Engineer: The target is transcription factor E from a Thermoproteota archaeon: MTIMKEQDLLLVALTIALGDPEIAEALLKAFSKGEVETTELIELLDMSPADVRRILYRLHDLNLAFQIVRKGEEGERLVFWVLNEKIAPSFVEKRLERTKKVLEEEIKVEEGGEYYVCAADPSHIKISFEEAAFGPESGFLCPVCGASLIPVDREKAVEKIKEAIRLIDVLLKEMKHD

The starting minibinder is: MSKKSKAIAMFLYYLFNLVDLLEALKKRRRRRNDDDDDDDDDPRRRRYAFFYKIYLFFTSPAMKEFAKEVLKKQ

Folding the sequences together gives this model.
Amino acid sequence: MTIMKEQDLLLVALTIALGDPEIAEALLKAFSKGEVETTELIELLDMSPADVRRILYRLHDLNLAFQIVRKGEEGERLVFWVLNEKIAPSFVEKRLERTKKVLEEEIKVEEGGEYYVCAADPSHIKISFEEAAFGPESGFLCPVCGASLIPVDREKAVEKIKEAIRLIDVLLKEMKHD
Amino acid sequence: MSKKSKAIAMFLYYLFNLVDLLEALKKRRRRRNDDDDDDDDDPRRRRYAFFYKIYLFFTSPAMKEFAKEVLKKQ
């Protein structure tokens, strides 16, 4: 088993927070020497100032980054940013544990049977086989968008949820052996 | 960034988004009473949307890369 290191977990945390591994890598590069002043960070990332500030405040809300206010040489107020590497393992672990609990609660709900949903967007319609086959507005086509209706089996879905829980446990074990 | 770390990150990103969506759908149900005329608070509809998305997650490129790089499956 390969043990995950703190630096790897910071990259994972940033990617999760931002949804883009390339931005997460650029952030790690920009912060490689420690704290970075906001205007320098805008230059390093080659992004609009609005997008950089949005990213930084997103990270701040998640406790993955924080500000340090310093005085410049002429007494001016400078704002520096720092990535919170030390909480990255806890950030990932807490999200894994929360996600596991949500999934465990979902498998406890005892609803069975086979239903048909829209293949393009399952929120469009959910109907029984009888309604899909014999209903006035179906014929196995979604009345909202015209996509096919597909069967959903609770037992197969529960198996996938249990597999997701198992994979979460694998990752939690790898984090706790470092 | 290592292939393993990237595979883990994308796997978790999509898994967490999937579960966050489930939680968001549950909050809509809690805020609406039985007297609400809105048909989209059927708990079975929310569950089938989630069931379909969990299936897509396990057939996604992110899951395949995770299996390859982290689980060492061929």

All structures and binding outcomes here are computed predictions, not measurements.

The first step changes the binder's K to R at position 4, A to S at 9 and F to W at 16. On the target, K4 touches T2 and E174, A9 meets V12 and T15, and F16 lies among I16, R95, L96 and T99. What happens?

Analyst: Predicted affinity decreases sharply, and the start remains the current lead. The variant has no reliable placement. Tryptophan may be too bulky for that site, but its effect is not isolated.

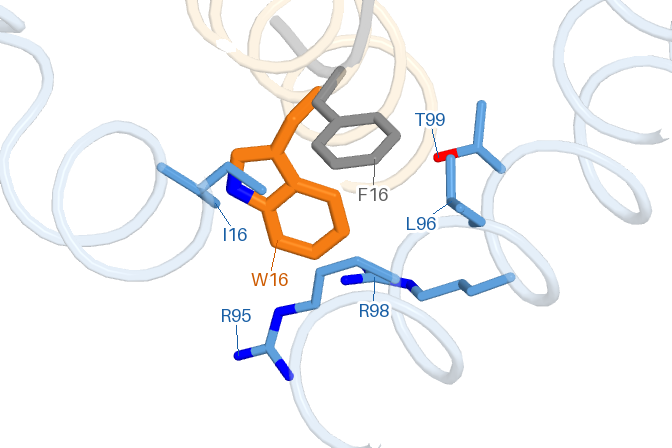
F to W at position 16, with the old side chain gray, the new one orange, and target residues including I16, R95 and L96 blue. Here and below, any dashes link polar atoms that lie close in one sampled model; the text follows the consensus of the predictions, so the two can differ.

Engineer: What about K to R at 4, A to N at 49 and I to V at 54? Binder K4 pairs with target E174, A49 grazes P122, and I54 rests on K160.

Analyst: This is a poorer predicted binder. Binder R4 keeps the salt bridge but loses target T2, N49 has no steady partner, and V54 moves to target I161. Losing the T2 hydrogen bond may contribute.

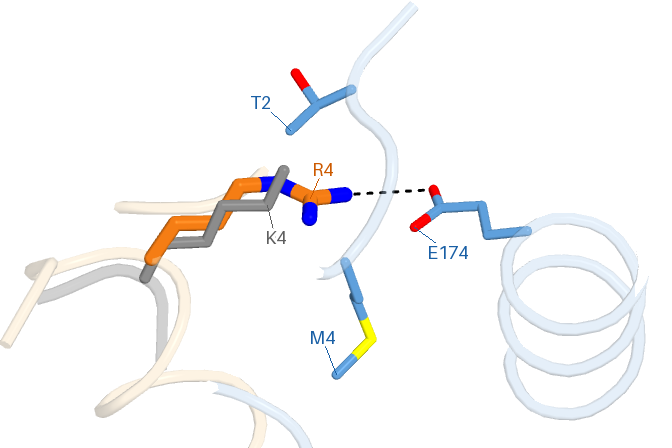
K to R at position 4, beside target T2, M4 and E174.

Engineer: And R to W at 45, Y to H at 52 and F to Y at 58? Binder R45 touches target S123, Y52 meets A119, P122 and I150, and F58 covers K160, E163, A164 and L167.

Analyst: The calculation disfavors it. The binder shifts: its W45 reaches target P136, H52 only brushes I125, and Y58 meets K160 and I161. The smaller, more polar histidine probably cannot replace tyrosine's packing.

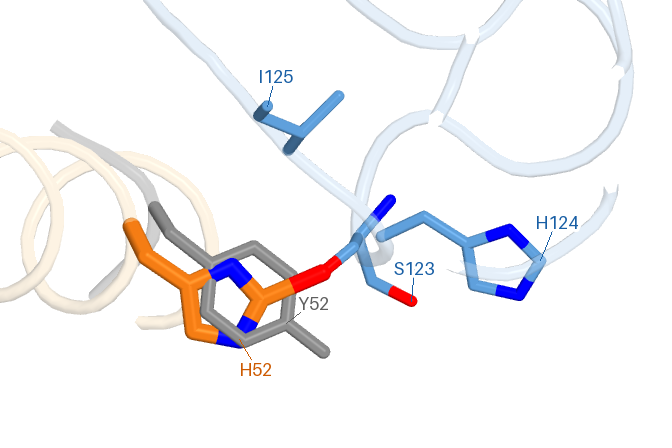
Y to H at position 52, with the old binder laid onto the new pose near target S123, H124 and I125.

Engineer: Next is F to Y at 16, I to V at 54 and F to M at 66. Binder F16 sits by target I16 and L96, I54 by K160, and F66 by L167 and L171.

Analyst: That is predicted to be strongly deleterious, and the binding mode becomes uncertain. One possible cost is burying tyrosine's hydroxyl among nonpolar side chains.

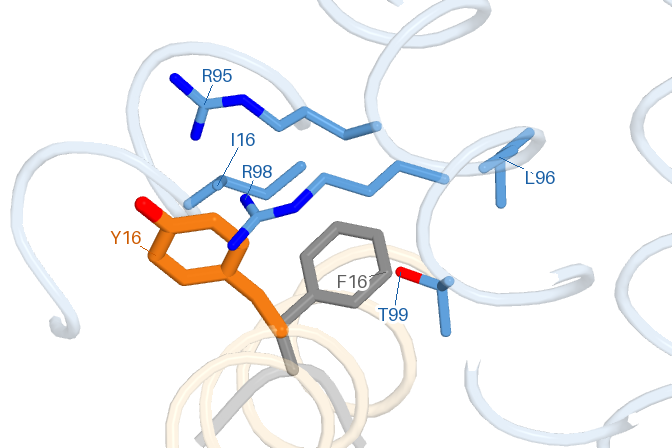
F to Y at position 16, among target I16, R95, L96 and T99.

Engineer: How about I to F at 8, V to Y at 19 and Y to F at 48? Binder I8 contacts target M4, V12 and L171, and V19 contacts T99, V102 and L103. Binder Y48 hydrogen-bonds to target G113's backbone and lies against Y115, K126 and V152.

Analyst: It is a much poorer predicted binder, with no trustworthy contacts to read. Rings at 8 and 19 may crowd the first helix against the target.

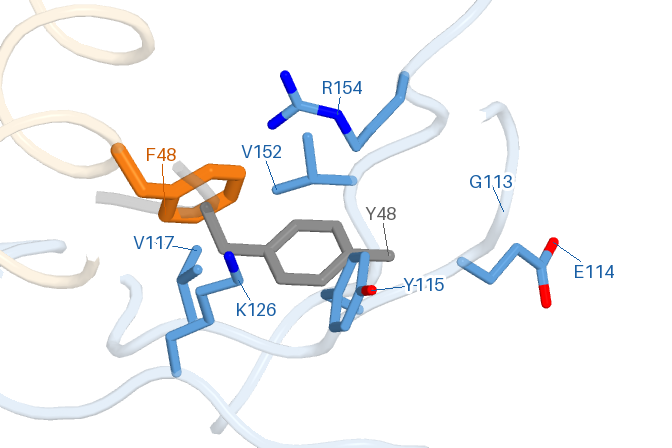
Y to F at position 48, near target G113, Y115, K126 and V152.

Engineer: Then L to K at 12, D to E at 20 and R to Y at 44? Binder L12 nestles against target I16, L96 and L171, D20 pairs with R95, and R44 hydrogen-bonds to Y115.

Analyst: Predicted affinity falls steeply, and no dependable complex emerges. Placing a charged lysine in a hydrophobic patch is a likely cause.

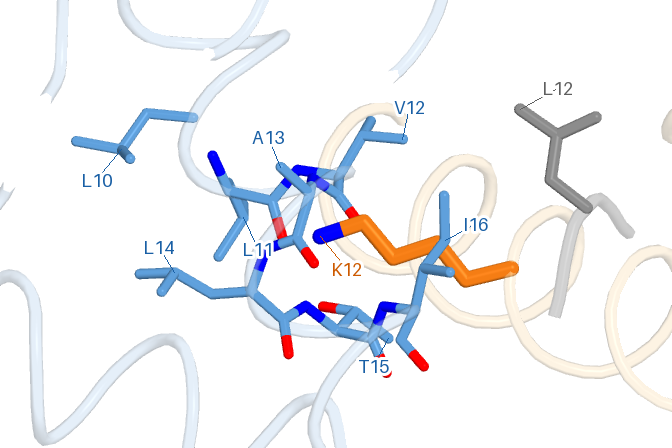
L to K at position 12, with the variant laid onto the earlier pose near target V12, T15 and I16.

Engineer: Consider K to E at 6, I to Q at 8 and F to Y at 16. Binder K6 skims target P21, while I8 and F16 occupy the hydrophobic surface around target V12 and I16.

Analyst: The calculation strongly disfavors this and cannot place the binder reliably. Both glutamine and tyrosine add polarity where nonpolar packing seems to matter.

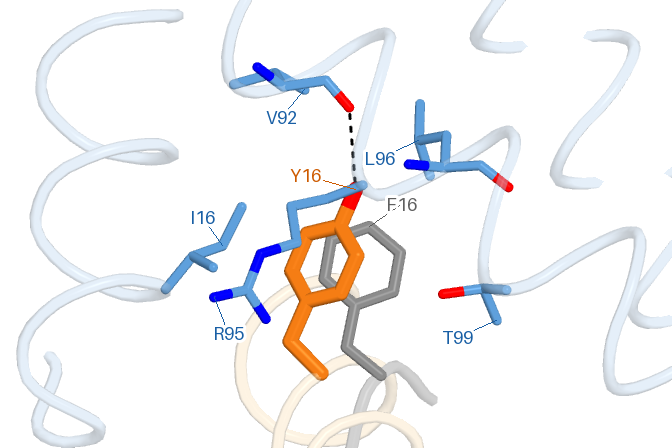
F to Y at position 16, beside target I16, V92, R95 and L96.

Engineer: What of I to M at 8, A to V at 9 and I to V at 54? Binder I8 touches target M4, V12 and L171, A9 touches V12 and T15, and I54 touches K160.

Analyst: Predicted affinity decreases. Binder M8 now meets target M4 and D8, V9 meets L11 and V12, and V54 hardly reaches K160 and I161. Binder L12 gains target V12 but loses L96 and L171, suggesting that the first helix sits less snugly.

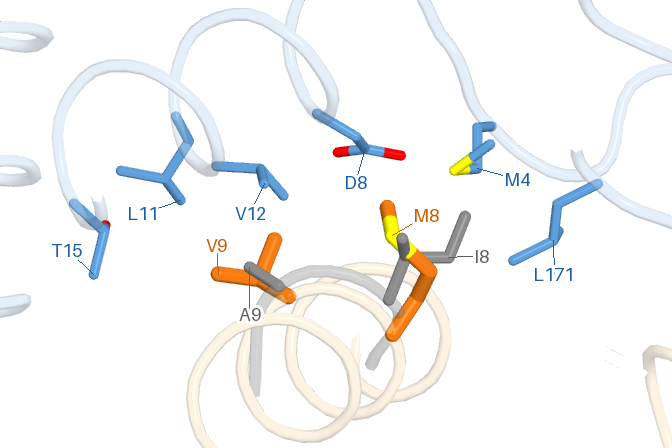
I to M at position 8 and A to V at 9, near target M4, D8, L11 and V12.

Engineer: Still from the starting design, take K to G at 6, A to Q at 9 and L to Y at 15. Binder K6 is near target P21, A9 faces V12 and T15, and L15 contacts T99 and I168.

Analyst: This is predicted to be highly deleterious. The pose is unresolved, but larger residues at 9 and 15 could obstruct packing, and glycine could destabilize the helix.

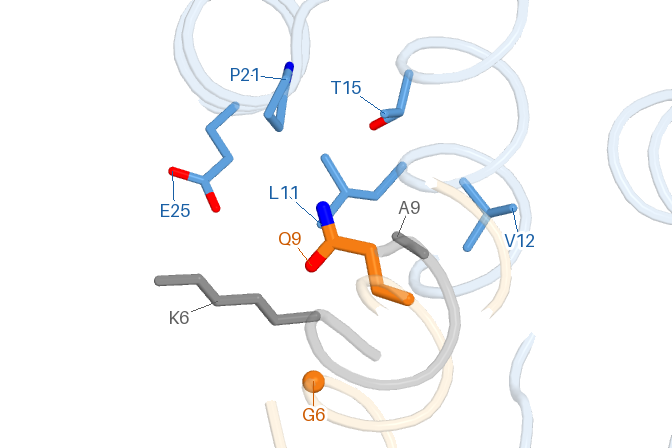
A to Q at position 9 and K to G at 6, near target V12, T15 and P21.

Engineer: And M to Y at 1, A to M at 9 and Y to M at 48? Binder M1 lies on target L11 and E25, A9 on V12 and T15, and Y48 on Y115, K126 and V152.

Analyst: It is a far poorer predicted binder, without a settled orientation. Methionine may need more room than position 9 offers.

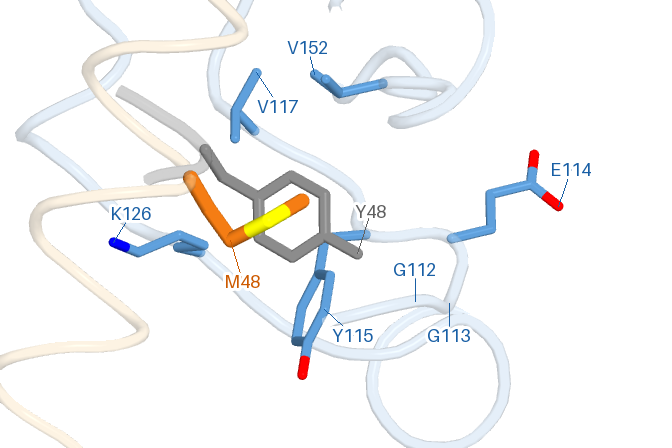
Y to M at position 48, beside target Y115, K126 and V152.

Engineer: In the second helix, what about F to Y at 50, F to V at 51 and F to M at 58? Binder F50 touches target E106 and I161, F51 touches V152, R154, A157 and I161, and F58 touches K160, E163, A164 and L167.

Analyst: The combination is disfavored by the calculation. In a shifted pose, binder Y50 has no steady contact, V51 meets target E106, and M58 retains K160, E163 and A164. The lost aromatic packing at 50 and 51 is a plausible explanation.

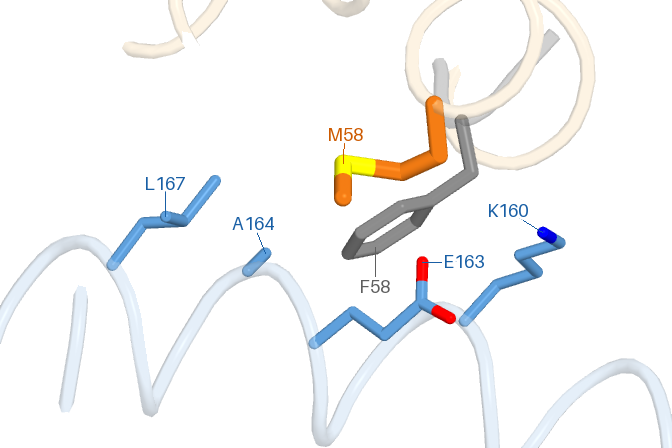
F to M at position 58, against target K160, E163, A164 and L167.

Engineer: Next come A to K at 9, F to L at 16 and R to E at 44. Binder A9 faces target V12 and T15, F16 fills the site by L96, and R44 bonds to Y115 near the like-charged K126.

Analyst: Predicted affinity decreases greatly, and the placement is unreliable. Any charge relief at 44 may be outweighed by a poorly fitting lysine at 9 and the missing ring at 16.

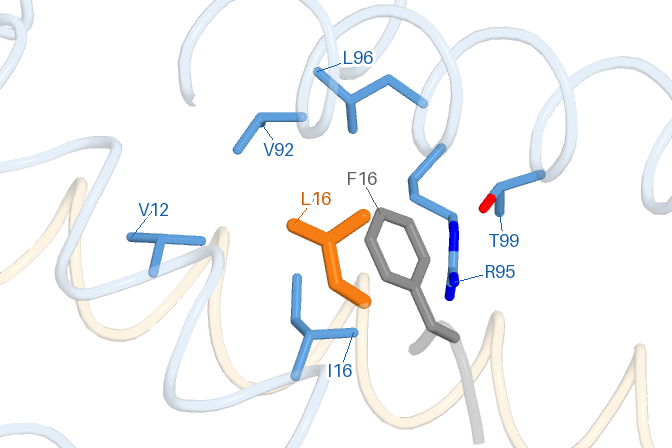
F to L at position 16, among target I16, R95, L96 and T99.

Engineer: What about E to N at 23, D to N at 42 and R to L at 47? The original residues form salt bridges with target R98, K126 and E106, respectively.

Analyst: The calculation heavily disfavors it and finds no convincing arrangement. Removing these charges together probably weakens the electrostatic match. The start is still the current lead.

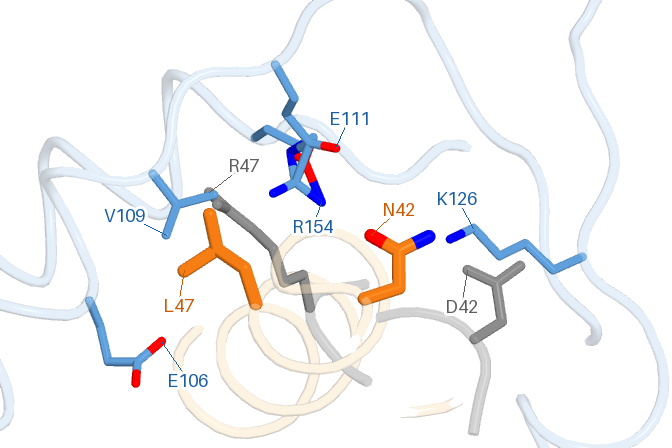
R to L at position 47 and D to N at 42, near target E106, E111 and K126.

Engineer: And L to F at 12, V to L at 19 and E to D at 23? Binder L12 contacts target I16, L96 and L171, V19 contacts T99, V102 and L103, and E23 contacts R98 and V102.

Analyst: That is a much poorer predicted binder, with uncertain geometry. Each mutation preserves chemical class, so size and shape appear to matter along this helix.

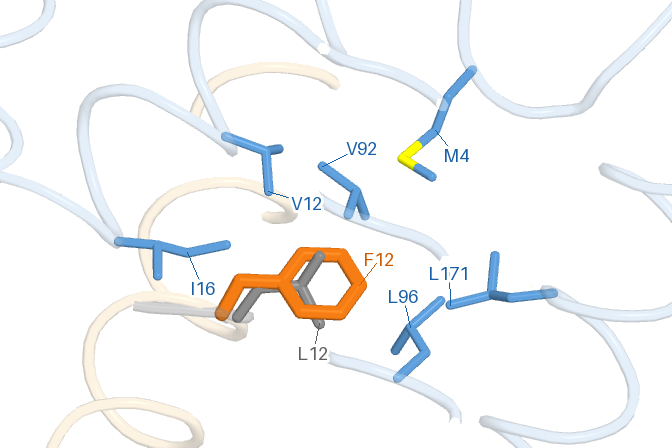
L to F at position 12, among target V12, I16, L96 and L171.

Engineer: How about L to Y at 22, Y to A at 48 and A to S at 67? Binder L22 rests on target E106, Y48 meets G113, Y115, K126 and V152, and A67 has no steady partner.

Analyst: Predicted affinity increases, and this becomes the current lead. Binder Y22 lies against target V102 and E106 and hydrogen-bonds to E106. Binder A48 keeps only target Y115 and K126, while S67 makes no lasting contact. Elsewhere, binder A49 and F51 gain target P122 and V158, and binder D20 replaces E23 in pairing with target R98.

Tyrosine's hydroxyl can bond to a carboxylate as leucine cannot, and alanine may let the second helix settle differently. No mutation can be credited separately.

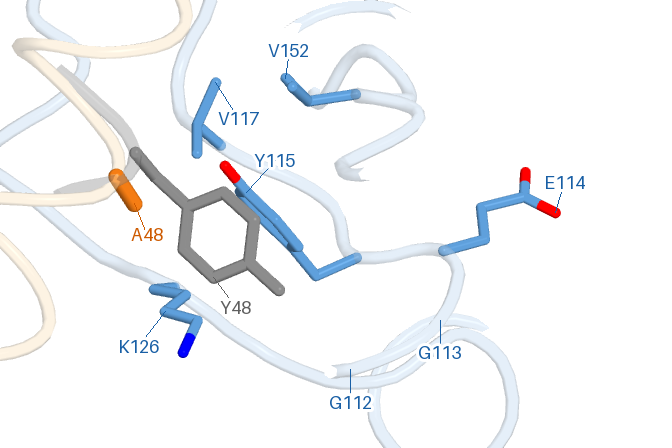
Y to A at position 48, near target G113, Y115, K126 and V152.

Engineer: From that lead, what about K to R at 6, F to M at 58 and F to L at 66? Here binder K6 touches target P21, F58 touches K160, E163 and A164, and F66 touches L167.

Analyst: This is predicted to be beneficial, and the mutations are kept. Binder R6 retains target P21 and adds a salt bridge to E25, M58 keeps the same partners, and L66 loses steady contact. Binder M10 gains target G19, T59 gains K160, and S67 hydrogen-bonds to E163.

The new polar pairings may explain the gain. Methionine at 58 also appears in a disfavored combination, so its own contribution is unclear.

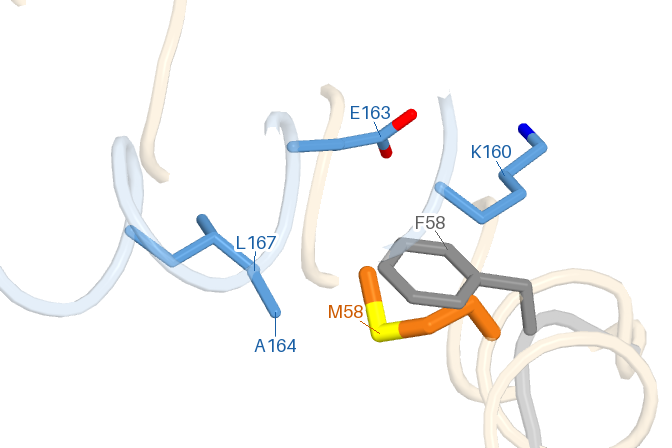
F to M at position 58, beside target K160, E163, A164 and L167.

Engineer: Which design is best overall?

Analyst: The one carrying the mutations from those two steps, a far better predicted binder than the start, with a confidently modelled interface: MSKKSRAIAMFLYYLFNLVDLYEALKKRRRRRNDDDDDDDDDPRRRRAAFFYKIYLFMTSPAMKELSKEVLKKQ

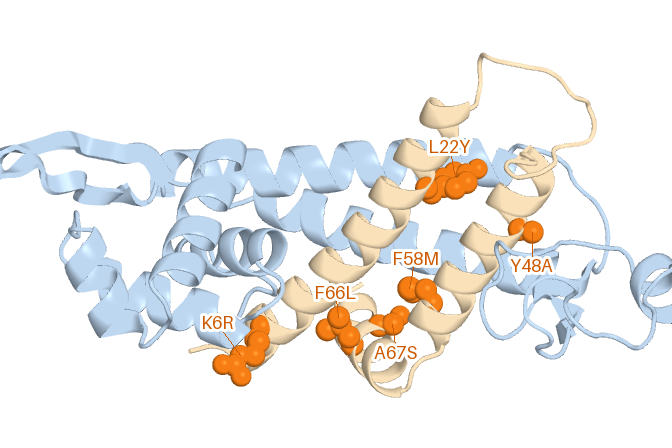
The whole final complex, with the target pale blue, the binder pale orange, and side chains that differ from the start as orange spheres.

Engineer: What does this target want from a binder?

Analyst: The predictions favor a closely fitted hydrophobic face on the first helix. Binder I8, A9, L12, L15, F16 and V19 cover the target around V12, I16, L96, T99 and L171, with a small residue at 9, phenylalanine at 16 and aliphatic side chains at the rest.

On the second helix, they favor aromatic F50, F51 and Y52 against target L103, I161 and I150, respectively, while alanine suffices at 48 and methionine at 58. Polar partners surround this core: binder R6 pairs with target E25, D20 with R95, and S67 with E163, and binder Y22, K26 and R47 all engage target E106.

The calculation disfavors combinations that enlarge position 9, replace F16, add bulk or polarity to the first helix's hydrophobic face, shrink the rings at 51 or 52, or remove several salt bridges together. Because every step combines mutations, these single-position preferences remain inferences.